# A two-helix minibinder against an archaeal DNA-binding protein

The surface covered by this binder is a largely helical face of an archaeal DNA-binding protein, or possibly of one domain of it. Small and aliphatic side chains lie on one side, a phenylalanine flanked by glutamines and histidines lies on the other, and several lysines ring the site. The binder, 64 residues long, laid two helices across this face. All structures and effects on binding described here came from computational prediction, so they are presumably reasonable guesses, but none was measured.

Target sequence: MREIVQEWVDKGNSDFIAAKTLASKEGLENQTGFHCQQAIEKWLKAYLIKQGEEIRKIHDLTALVIDCEKYDSAFQELEPLVEGITDFAVEFRYPGGNATPEEVQDALNKTNKVRDFLIPKIE

Starting binder: SAKEEEIEGLKIIIEASIDDYNELLDDPDFDPNDPEDRYYKRSYFEDIEIAIKLIKEIRREMKQ

Structure prediction before any mutation:
């Protein structure tokens, strides 16, 4: 595996560790979801870099998944998984915008499914 | 111990968030007036603050 691709995989793995660590703390639901979004973003970027693309400043998970579909149509399976996770990155600074514990657990479950799909394709 | 392992996880958050913060600010397309860029900059900084606070709390608990 190219050194730069491994670096982005490691970044995503660190964000998933962060999500799981913060999930054990009450009141950090938005931060937990933020790290779920960051983990997926970095894993998707690792895949695109492996395909020869340059790193771009982009956070939209659906856009990144669609880019991956250009190389492997199986990535369509990720679209429903990532659909709501982007919201953790954008909406949660507003009053009343906090994620519920149930939404956070759902994001963690979806992040784990994305990891199981994606990491074997990067190796 | 479990508390020592939790502190090590929080240190990983600090290191990763510092790297992400610096990478964002060093990106040629970074715009300090863009709402999305401001959100991510603030989010990485807040993660560092939260992790430091939690480490301090855990260390206080270990001294009892």

At the start, the binder's first helix ran past target Lys25, Thr21, Ala18, Ser14 and Lys11. Its second helix ran from target Lys57 and His59 across Phe34, Gln38 and His35 to Leu28. Every mutation below was made in the binder, and each trial was built on and compared with the best design so far.

## The second helix, near target His59 and Phe34

Trial 1 made Glu36Lys, reversing the charge of a residue that rested against target His59. Predicted binding was reduced, and the starting design was kept. The lysine still touched His59, and the backbone of binder Asp29 gained a hydrogen bond to target Lys57. A positive charge may be unwelcome so near target Lys57 and Arg93.

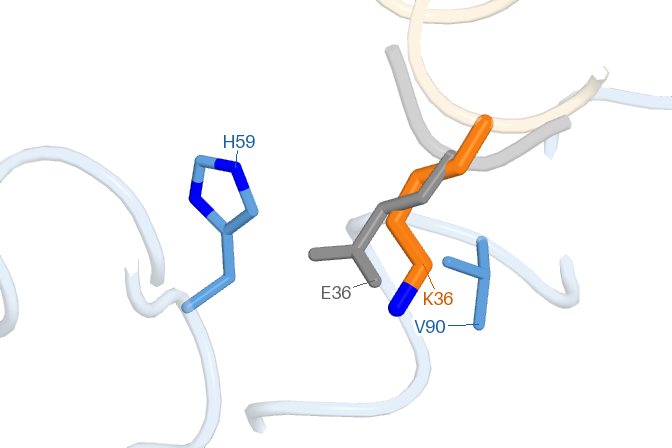
Glu36Lys beside target His59 and Val90, with the old side chain in gray, the new one in orange and the target's residues in blue. Only one of the repeated predictions is pictured each time, with dashes for its possible hydrogen bonds; only those that persist from model to model count as bonds in the text.

Trial 2 combined Ile12Arg with Tyr44Val. Ile12 had touched target Ser14, while Tyr44 lay against target Phe34 and Gln38 and hydrogen-bonded to the latter. The predicted loss was large, with no reliable placement of the binder from which to read new contacts. Valine has neither the reach nor the hydroxyl of tyrosine, but the long, charged arginine could also have been responsible.

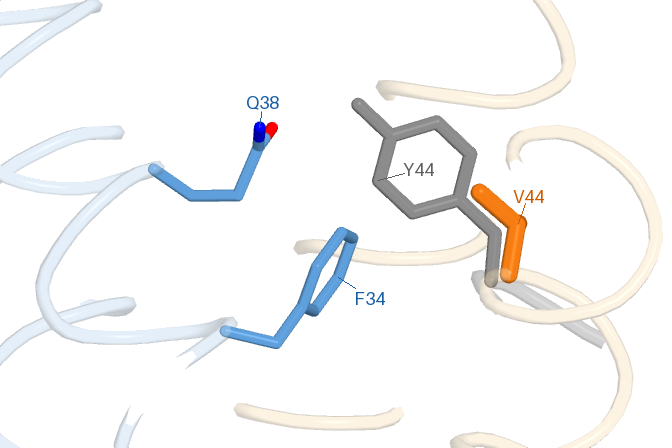
Tyr44Val with target Phe34 and Gln38.

Trial 3 introduced Asp37Trp, Tyr39Ile and Asp47Asn. Asp37 had formed a salt bridge with target Lys57, and Asp47 a hydrogen bond with target His35. Tyr39 had contacted target Phe34, Ala89 and Arg93, hydrogen-bonding to the Ala89 backbone. Predicted binding fell sharply, and the arrangement of the complex became uncertain. A salt bridge and an aromatic ring were removed together, so the cause could not be narrowed to one site.

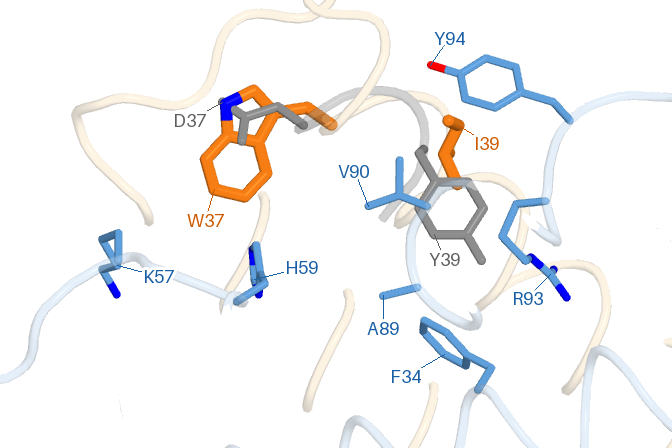
Tyr39Ile and Asp37Trp among target Phe34, Lys57, His59, Ala89 and Arg93.

## Around target Ala18, Asp15 and Gln38

In trial 4, Glu6Lys replaced the salt-bridge partner of target Lys25, and Ile13Tyr replaced a side chain seated on target Ala18, Thr21 and Leu22. The result was a large predicted loss, without a dependable structure of the complex. Lysine facing lysine would be expected to repel, and tyrosine may have been too bulky for that patch.

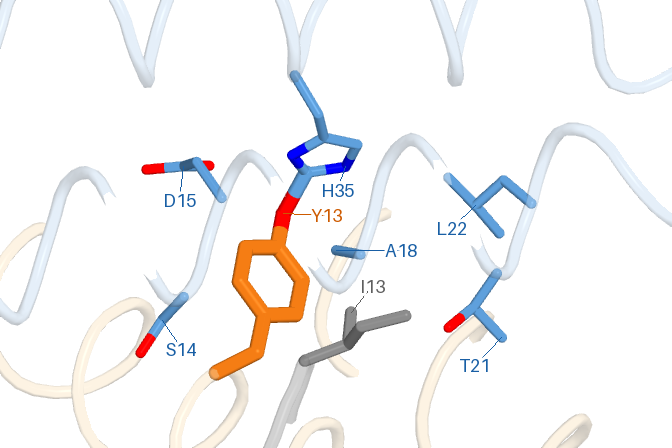
Ile13Tyr beside target Ala18, Thr21, Leu22 and His35.

Trial 5 made Asp20Glu, lengthening an acid that paired with target Lys42 and sat near the like-charged target Asp15. Predicted binding was reduced. The glutamate bridged to both Lys11 and Lys42 of the target but remained close to Asp15, and binder Arg42 gained a salt bridge to target Glu91. Meanwhile, binder Ile12, Asp27 and Tyr39 lost contact with target Ser14, Lys57 and Arg93, respectively. The longer side chain may have shifted the binder, costing more in packing than the new ion pairs returned.

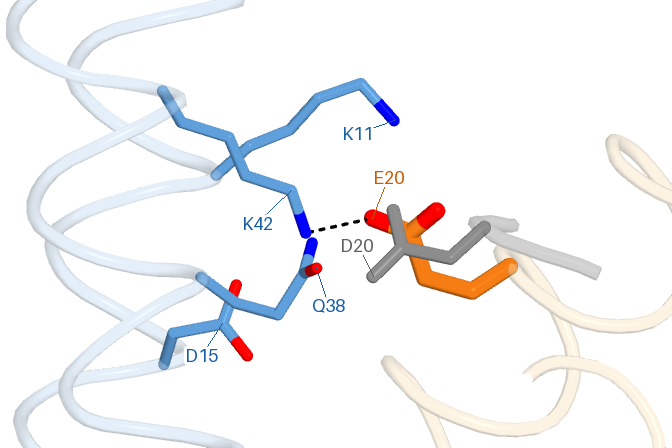
Asp20Glu with target Lys11, Asp15, Gln38 and Lys42.

Trial 6 brought together Glu6Ile, Tyr40Phe and Tyr44Ile. Glu6 had paired with target Lys25. Both tyrosines had lain on target Phe34 and Gln38, with Tyr40 also touching His59 and hydrogen-bonding to Gln37, and Tyr44 hydrogen-bonding to Gln38. Predicted binding dropped steeply, and no trustworthy binding position emerged. Losing both hydroxyls, one ring and a salt bridge at once may have left too little to orient the binder.

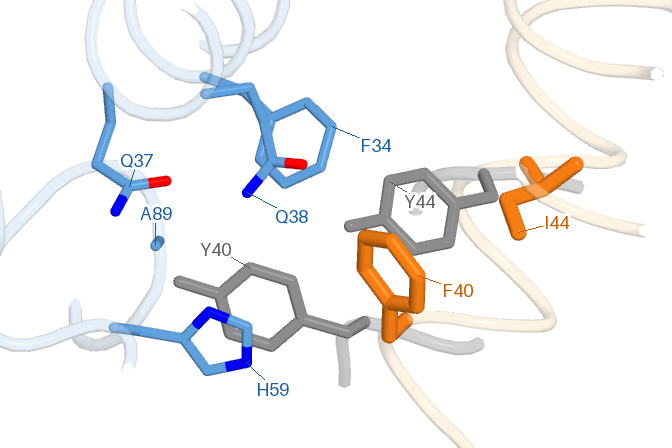
Tyr40Phe and Tyr44Ile facing target Phe34, Gln37, Gln38 and His59.

Trial 7 paired Glu36Met, at the contact with target His59, with Ser43Asp, at a contact with target Phe34. This gave a large predicted loss and left the binder's position unresolved. Pressing a carboxylate against a phenyl ring would be costly because the charge must shed water, although the methionine's share was not separated.

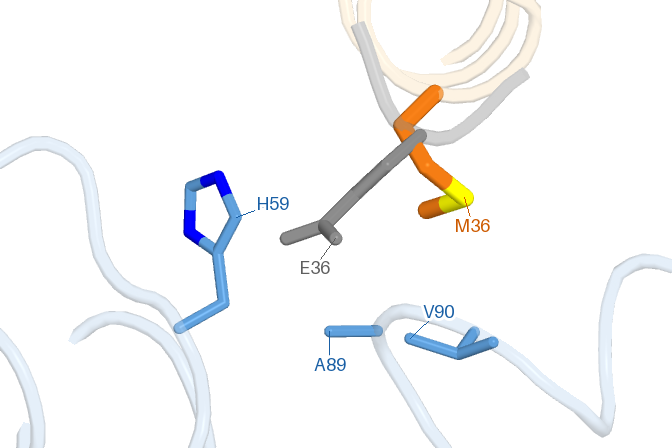
Glu36Met near target His59, Ala89 and Val90.

Trial 8 made Ala16Met, where the alanine had only grazed target Ser14. Predicted binding was essentially unchanged, and the mutation was not kept. Methionine reached target Ser14 and Asp15, while binder Ile12 lost its hold on Ser14. There seemed to be room for a larger side chain here, with one contact perhaps simply replacing another.

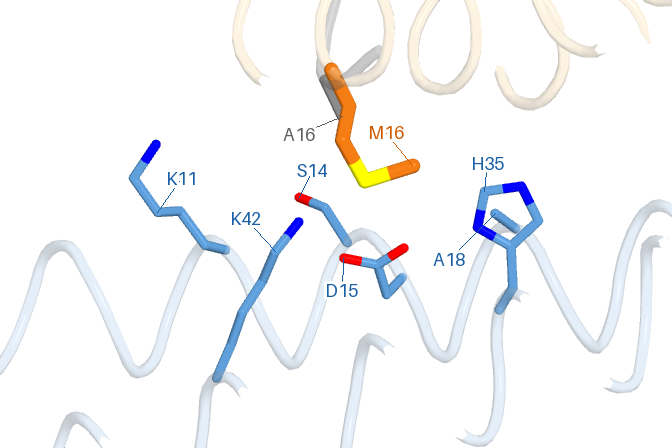
Ala16Met with target Lys11, Ser14, Asp15 and Ala18.

## From target Lys11 to Leu22 and Gln31

Trial 9 combined Glu23Pro and Ser43Tyr. Glu23 had formed a salt bridge with target Lys11, and Ser43 had sat against target Phe34. Predicted binding was greatly reduced, and the complex could not be modelled with confidence. Proline could have disrupted the first helix as well as removing an ion pair, and tyrosine may not have fitted the space occupied by serine.

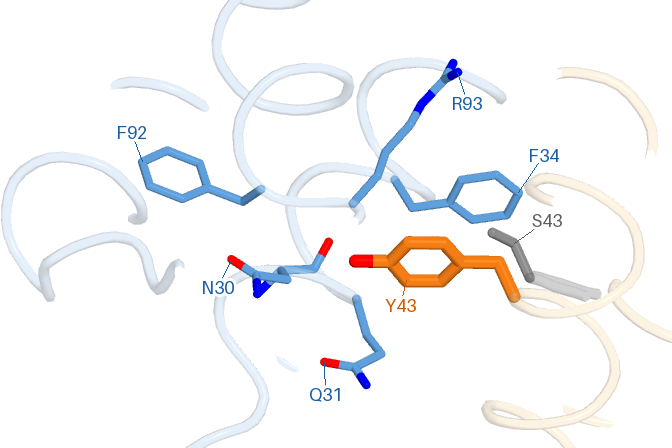
Ser43Tyr among target Gln31, Phe34, Phe92 and Arg93.

Trial 10 made Ile13Val, trimming one carbon from the side chain on target Ala18, Thr21 and Leu22. Predicted binding improved greatly, and this became the best design so far. Valine kept the contacts with Ala18 and Leu22 and gave up Thr21. The contacts alone did not explain so large a gain, but isoleucine may have been slightly too big to let the helix settle.

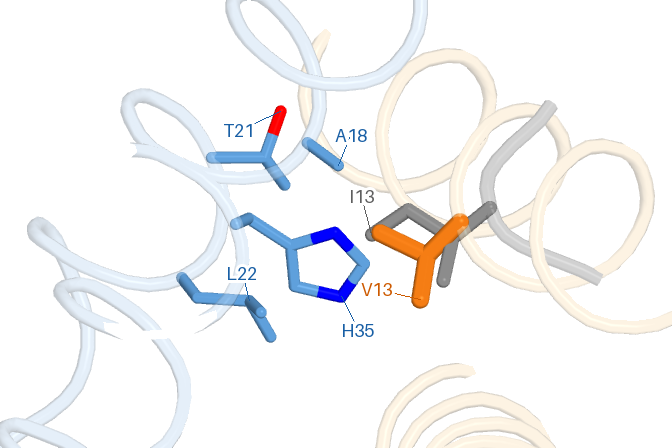
Ile13Val against target Ala18, Thr21 and Leu22.

Trial 11 added Tyr40His and Ile50Val to the Val13 design. There, Tyr40 lay on target Phe34 and His59, and Ile50 on target Leu28 and Gln31. A large predicted loss followed. Histidine kept both of the tyrosine's partners and added target Ala89, but valine no longer reached Gln31, and binder Glu36 came away from His59. Two smaller side chains may have filled the interface less well, despite new hydrogen bonds from binder Asp29 and Tyr39.

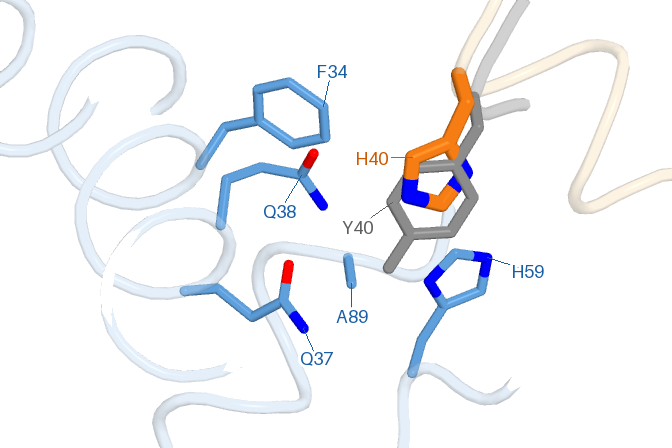
Tyr40His with target Phe34, His59 and Ala89.

Trial 12 made Val13Ala, Asp20Glu and Glu23Leu. Val13 had covered target Ala18 and Leu22, Asp20 had paired with target Lys42, and Glu23 had touched target Trp8 and paired with Lys11. Predicted binding was much reduced. Alanine reached only Ala18, leucine scarcely met Lys11, and Glu20 again bridged to both lysines. Asp20Glu had already brought a predicted loss alone, and the thinner packing at positions 13 and 23 plausibly added to it.

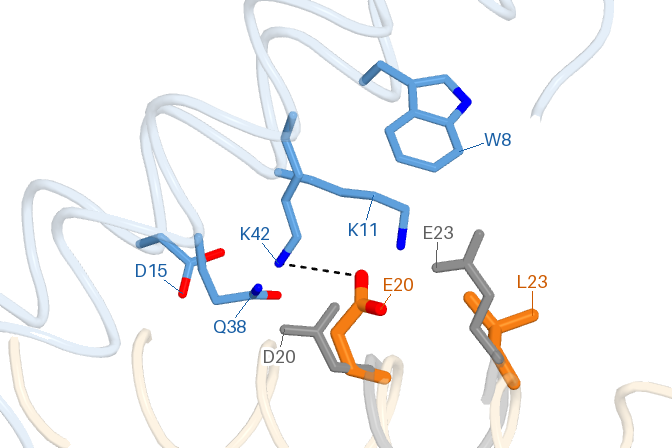
Asp20Glu and Glu23Leu near target Trp8, Lys11, Asp15 and Lys42.

## Around target Gln31, His35 and Arg93

Trial 13 made Glu46Lys at a position with no consistent target contact. The outcome was a predicted loss. The lysine only brushed target Gln31, and binder Asp47 gained packing against target His35, neither of which explained the result. As with Glu36Lys, exchanging an acid for a base may have weakened the attraction to a site bordered by positive charges.

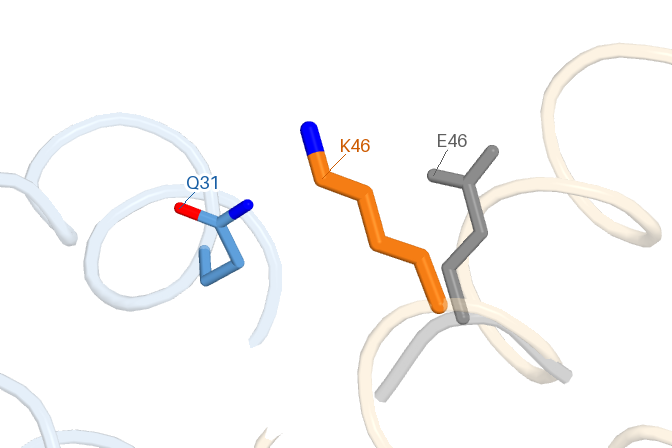
Glu46Lys beside target Gln31.

Trial 14 paired Ile12Val with Asp47Ser. Ile12 had rested on target Ser14 and Ile17, and Asp47 had hydrogen-bonded to target His35. Predicted binding improved, and both mutations were carried forward. Each new residue kept its predecessor's contacts, while target Lys57 exchanged packing with binder Asp27 for a hydrogen bond to the Asp29 backbone. Serine may satisfy His35 without the cost of partly burying a charge, or valine may fit more comfortably. Neither was tested alone.

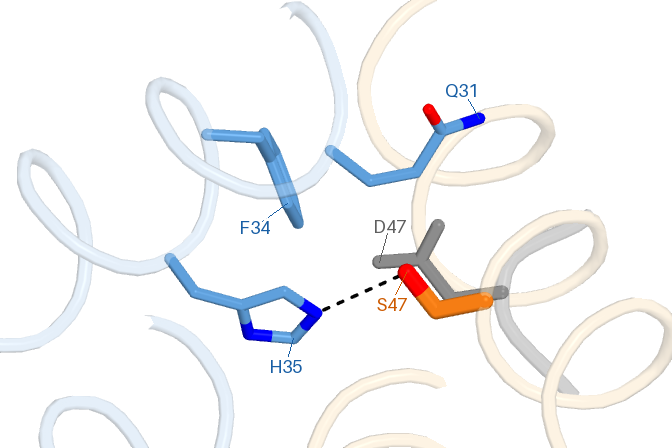
Asp47Ser with target Gln31, Phe34 and His35.

Trial 15 introduced Val13Pro, Glu36Thr and Tyr39Phe. Their predecessors had touched, in order, target Ala18 and Leu22, target His59, and target Phe34 and Arg93. Predicted binding was reduced. Proline lost Leu22, threonine made only glancing contact with His59 and Arg93, and phenylalanine retained just Phe34. All three sites were less engaged, and a proline in mid-helix may have added strain.

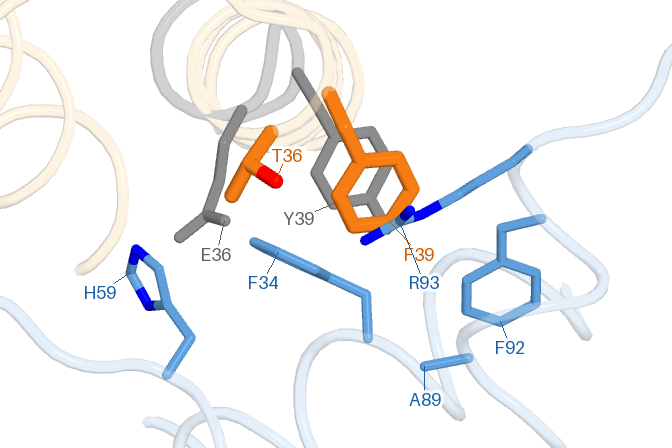
Tyr39Phe and Glu36Thr near target Phe34, His59 and Arg93.

Trial 16 combined Val12Thr, at the contact with target Ser14 and Ile17, and Tyr40Ser, at the contact with target Phe34 and His59. The predicted loss was large. Threonine kept only Ile17, serine hardly reached Phe34, and binder Tyr39 lost target Arg93, although Val13 gained target Thr21. Removing the ring probably left a gap over Phe34, but the more polar residue at position 12 may also have contributed.

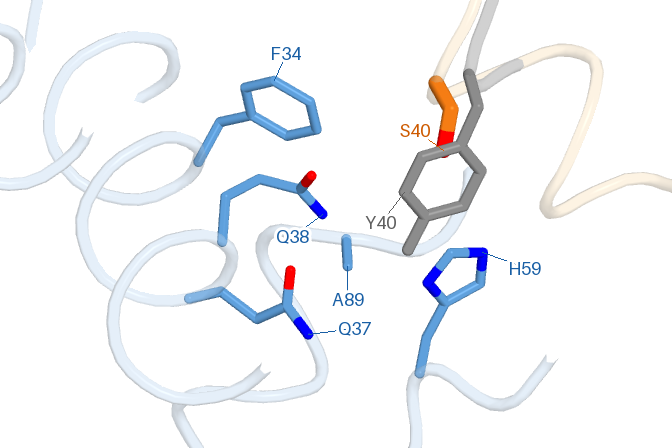
Tyr40Ser facing target Phe34, Gln38 and His59.

Trial 17 made Tyr39Phe alone, removing the hydroxyl from a ring that lay against target Phe34 and Arg93. Predicted binding stayed about the same, and tyrosine was retained. Phenylalanine held both contacts, suggesting that the ring did the work here and that the loss in trial 15 owed more to the other two mutations.

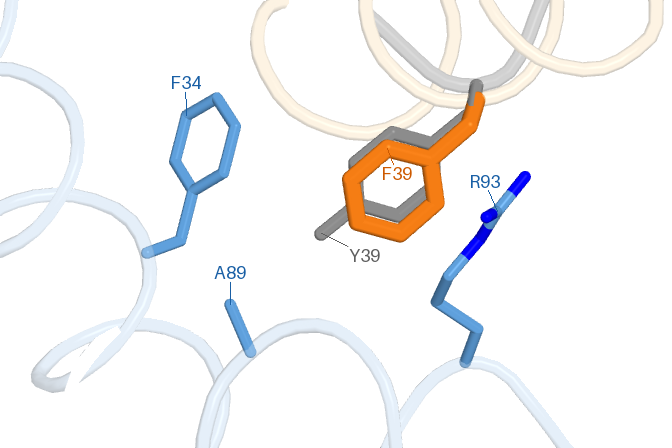
Tyr39Phe with target Phe34, Ala89 and Arg93.

## The first helix at target Thr21 and Lys25

Trial 18 made Glu6Met, Ala16Ile and Ile52Lys. Glu6 had formed a salt bridge with target Lys25, Ala16 had grazed target Ser14, and Ile52 had no regular target partner. The set produced a predicted gain and became the best design so far. Methionine lay along target Thr21 and Lys25, isoleucine reached target Lys11 and Ser14, and Lys52 made no lasting contact. Packing against the hydrocarbon stems of the lysines may have outweighed an exposed salt bridge, though no single mutation could be credited.

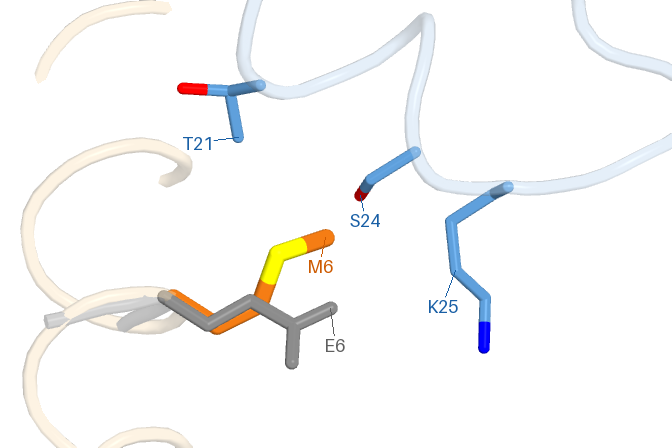
Glu6Met beside target Thr21, Ser24 and Lys25.

Trial 19 paired Met6Leu with Asp37Ile. Met6 had rested on target Thr21 and Lys25, and Asp37 had formed a salt bridge with target Lys57. Predicted binding was reduced, so neither was kept. Leucine only skimmed target Thr21, Ser24 and Lys25, and isoleucine found no stable partner. Binder Asp27 and Asp29 took over the pairing with Lys57, while Glu36 and Tyr44 lost their packing on target His59 and Gln38. Leucine's shorter reach, the rearrangement around Lys57, or both could account for the loss.

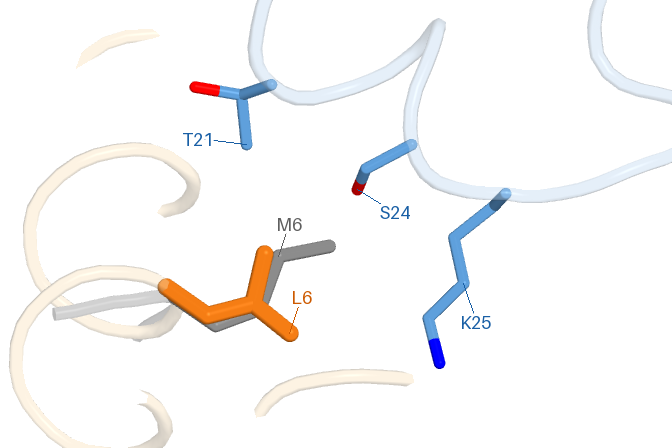
Met6Leu beside target Thr21, Ser24 and Lys25.

## The resulting interface

The best design overall came from trial 18 and carried Glu6Met, Ile12Val, Ile13Val, Ala16Ile, Asp47Ser and Ile52Lys. Its interface was modelled with confidence, and its predicted binding was greatly improved over the start.

Final binder: SAKEEMIEGLKVVIEISIDDYNELLDDPDFDPNDPEDRYYKRSYFESIEIAKKLIKEIRREMKQ

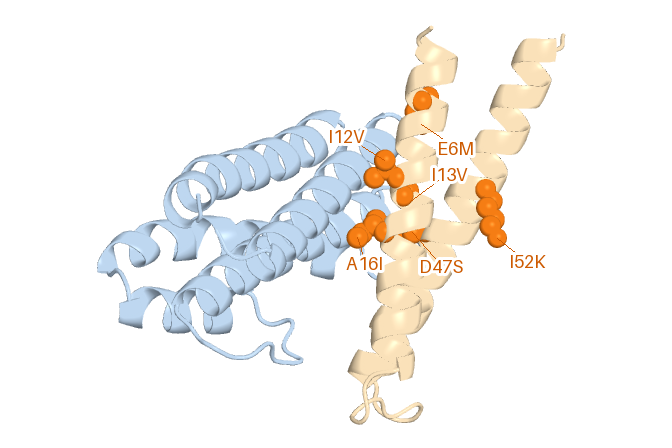
The final complex, with the target in pale blue, the binder in pale orange and the side chains that differ from the start as orange spheres.

On the first helix, the predictions favor nonpolar side chains of carefully matched size. The clearest case was valine at position 13, over target Ala18 and Leu22. Isoleucine there did far less well, and tyrosine, alanine and proline appeared only in combinations with predicted losses. Met6 along target Thr21 and Lys25, Val12 on Ser14 and Ile17, and Ile16 on Lys11 and Ser14 were favored as parts of larger sets. Binder Leu10 and Leu54 also covered target Thr21 and Lys25 but were never varied.

On the second helix, the predictions favor aromatic rings around target Phe34. Position 39 accepted tyrosine or phenylalanine. Every trial that replaced Tyr40 or Tyr44 brought a large predicted loss, as did those that replaced the small Ser43, although each included other mutations. Serine at position 47 sufficed to hydrogen-bond to target His35, and Ile50 spanned target Leu28 and Gln31.

At the rim, the predictions favor keeping the binder's acids: the short Asp20 for target Lys42, Glu36 beside target His59 and, less certainly, Asp37 for target Lys57. They argue against lysine at positions 36 and 46, glutamate at position 20, and probably proline within the first helix. Across this surface, a close fit appeared to count for more in predicted binding than extra salt bridges.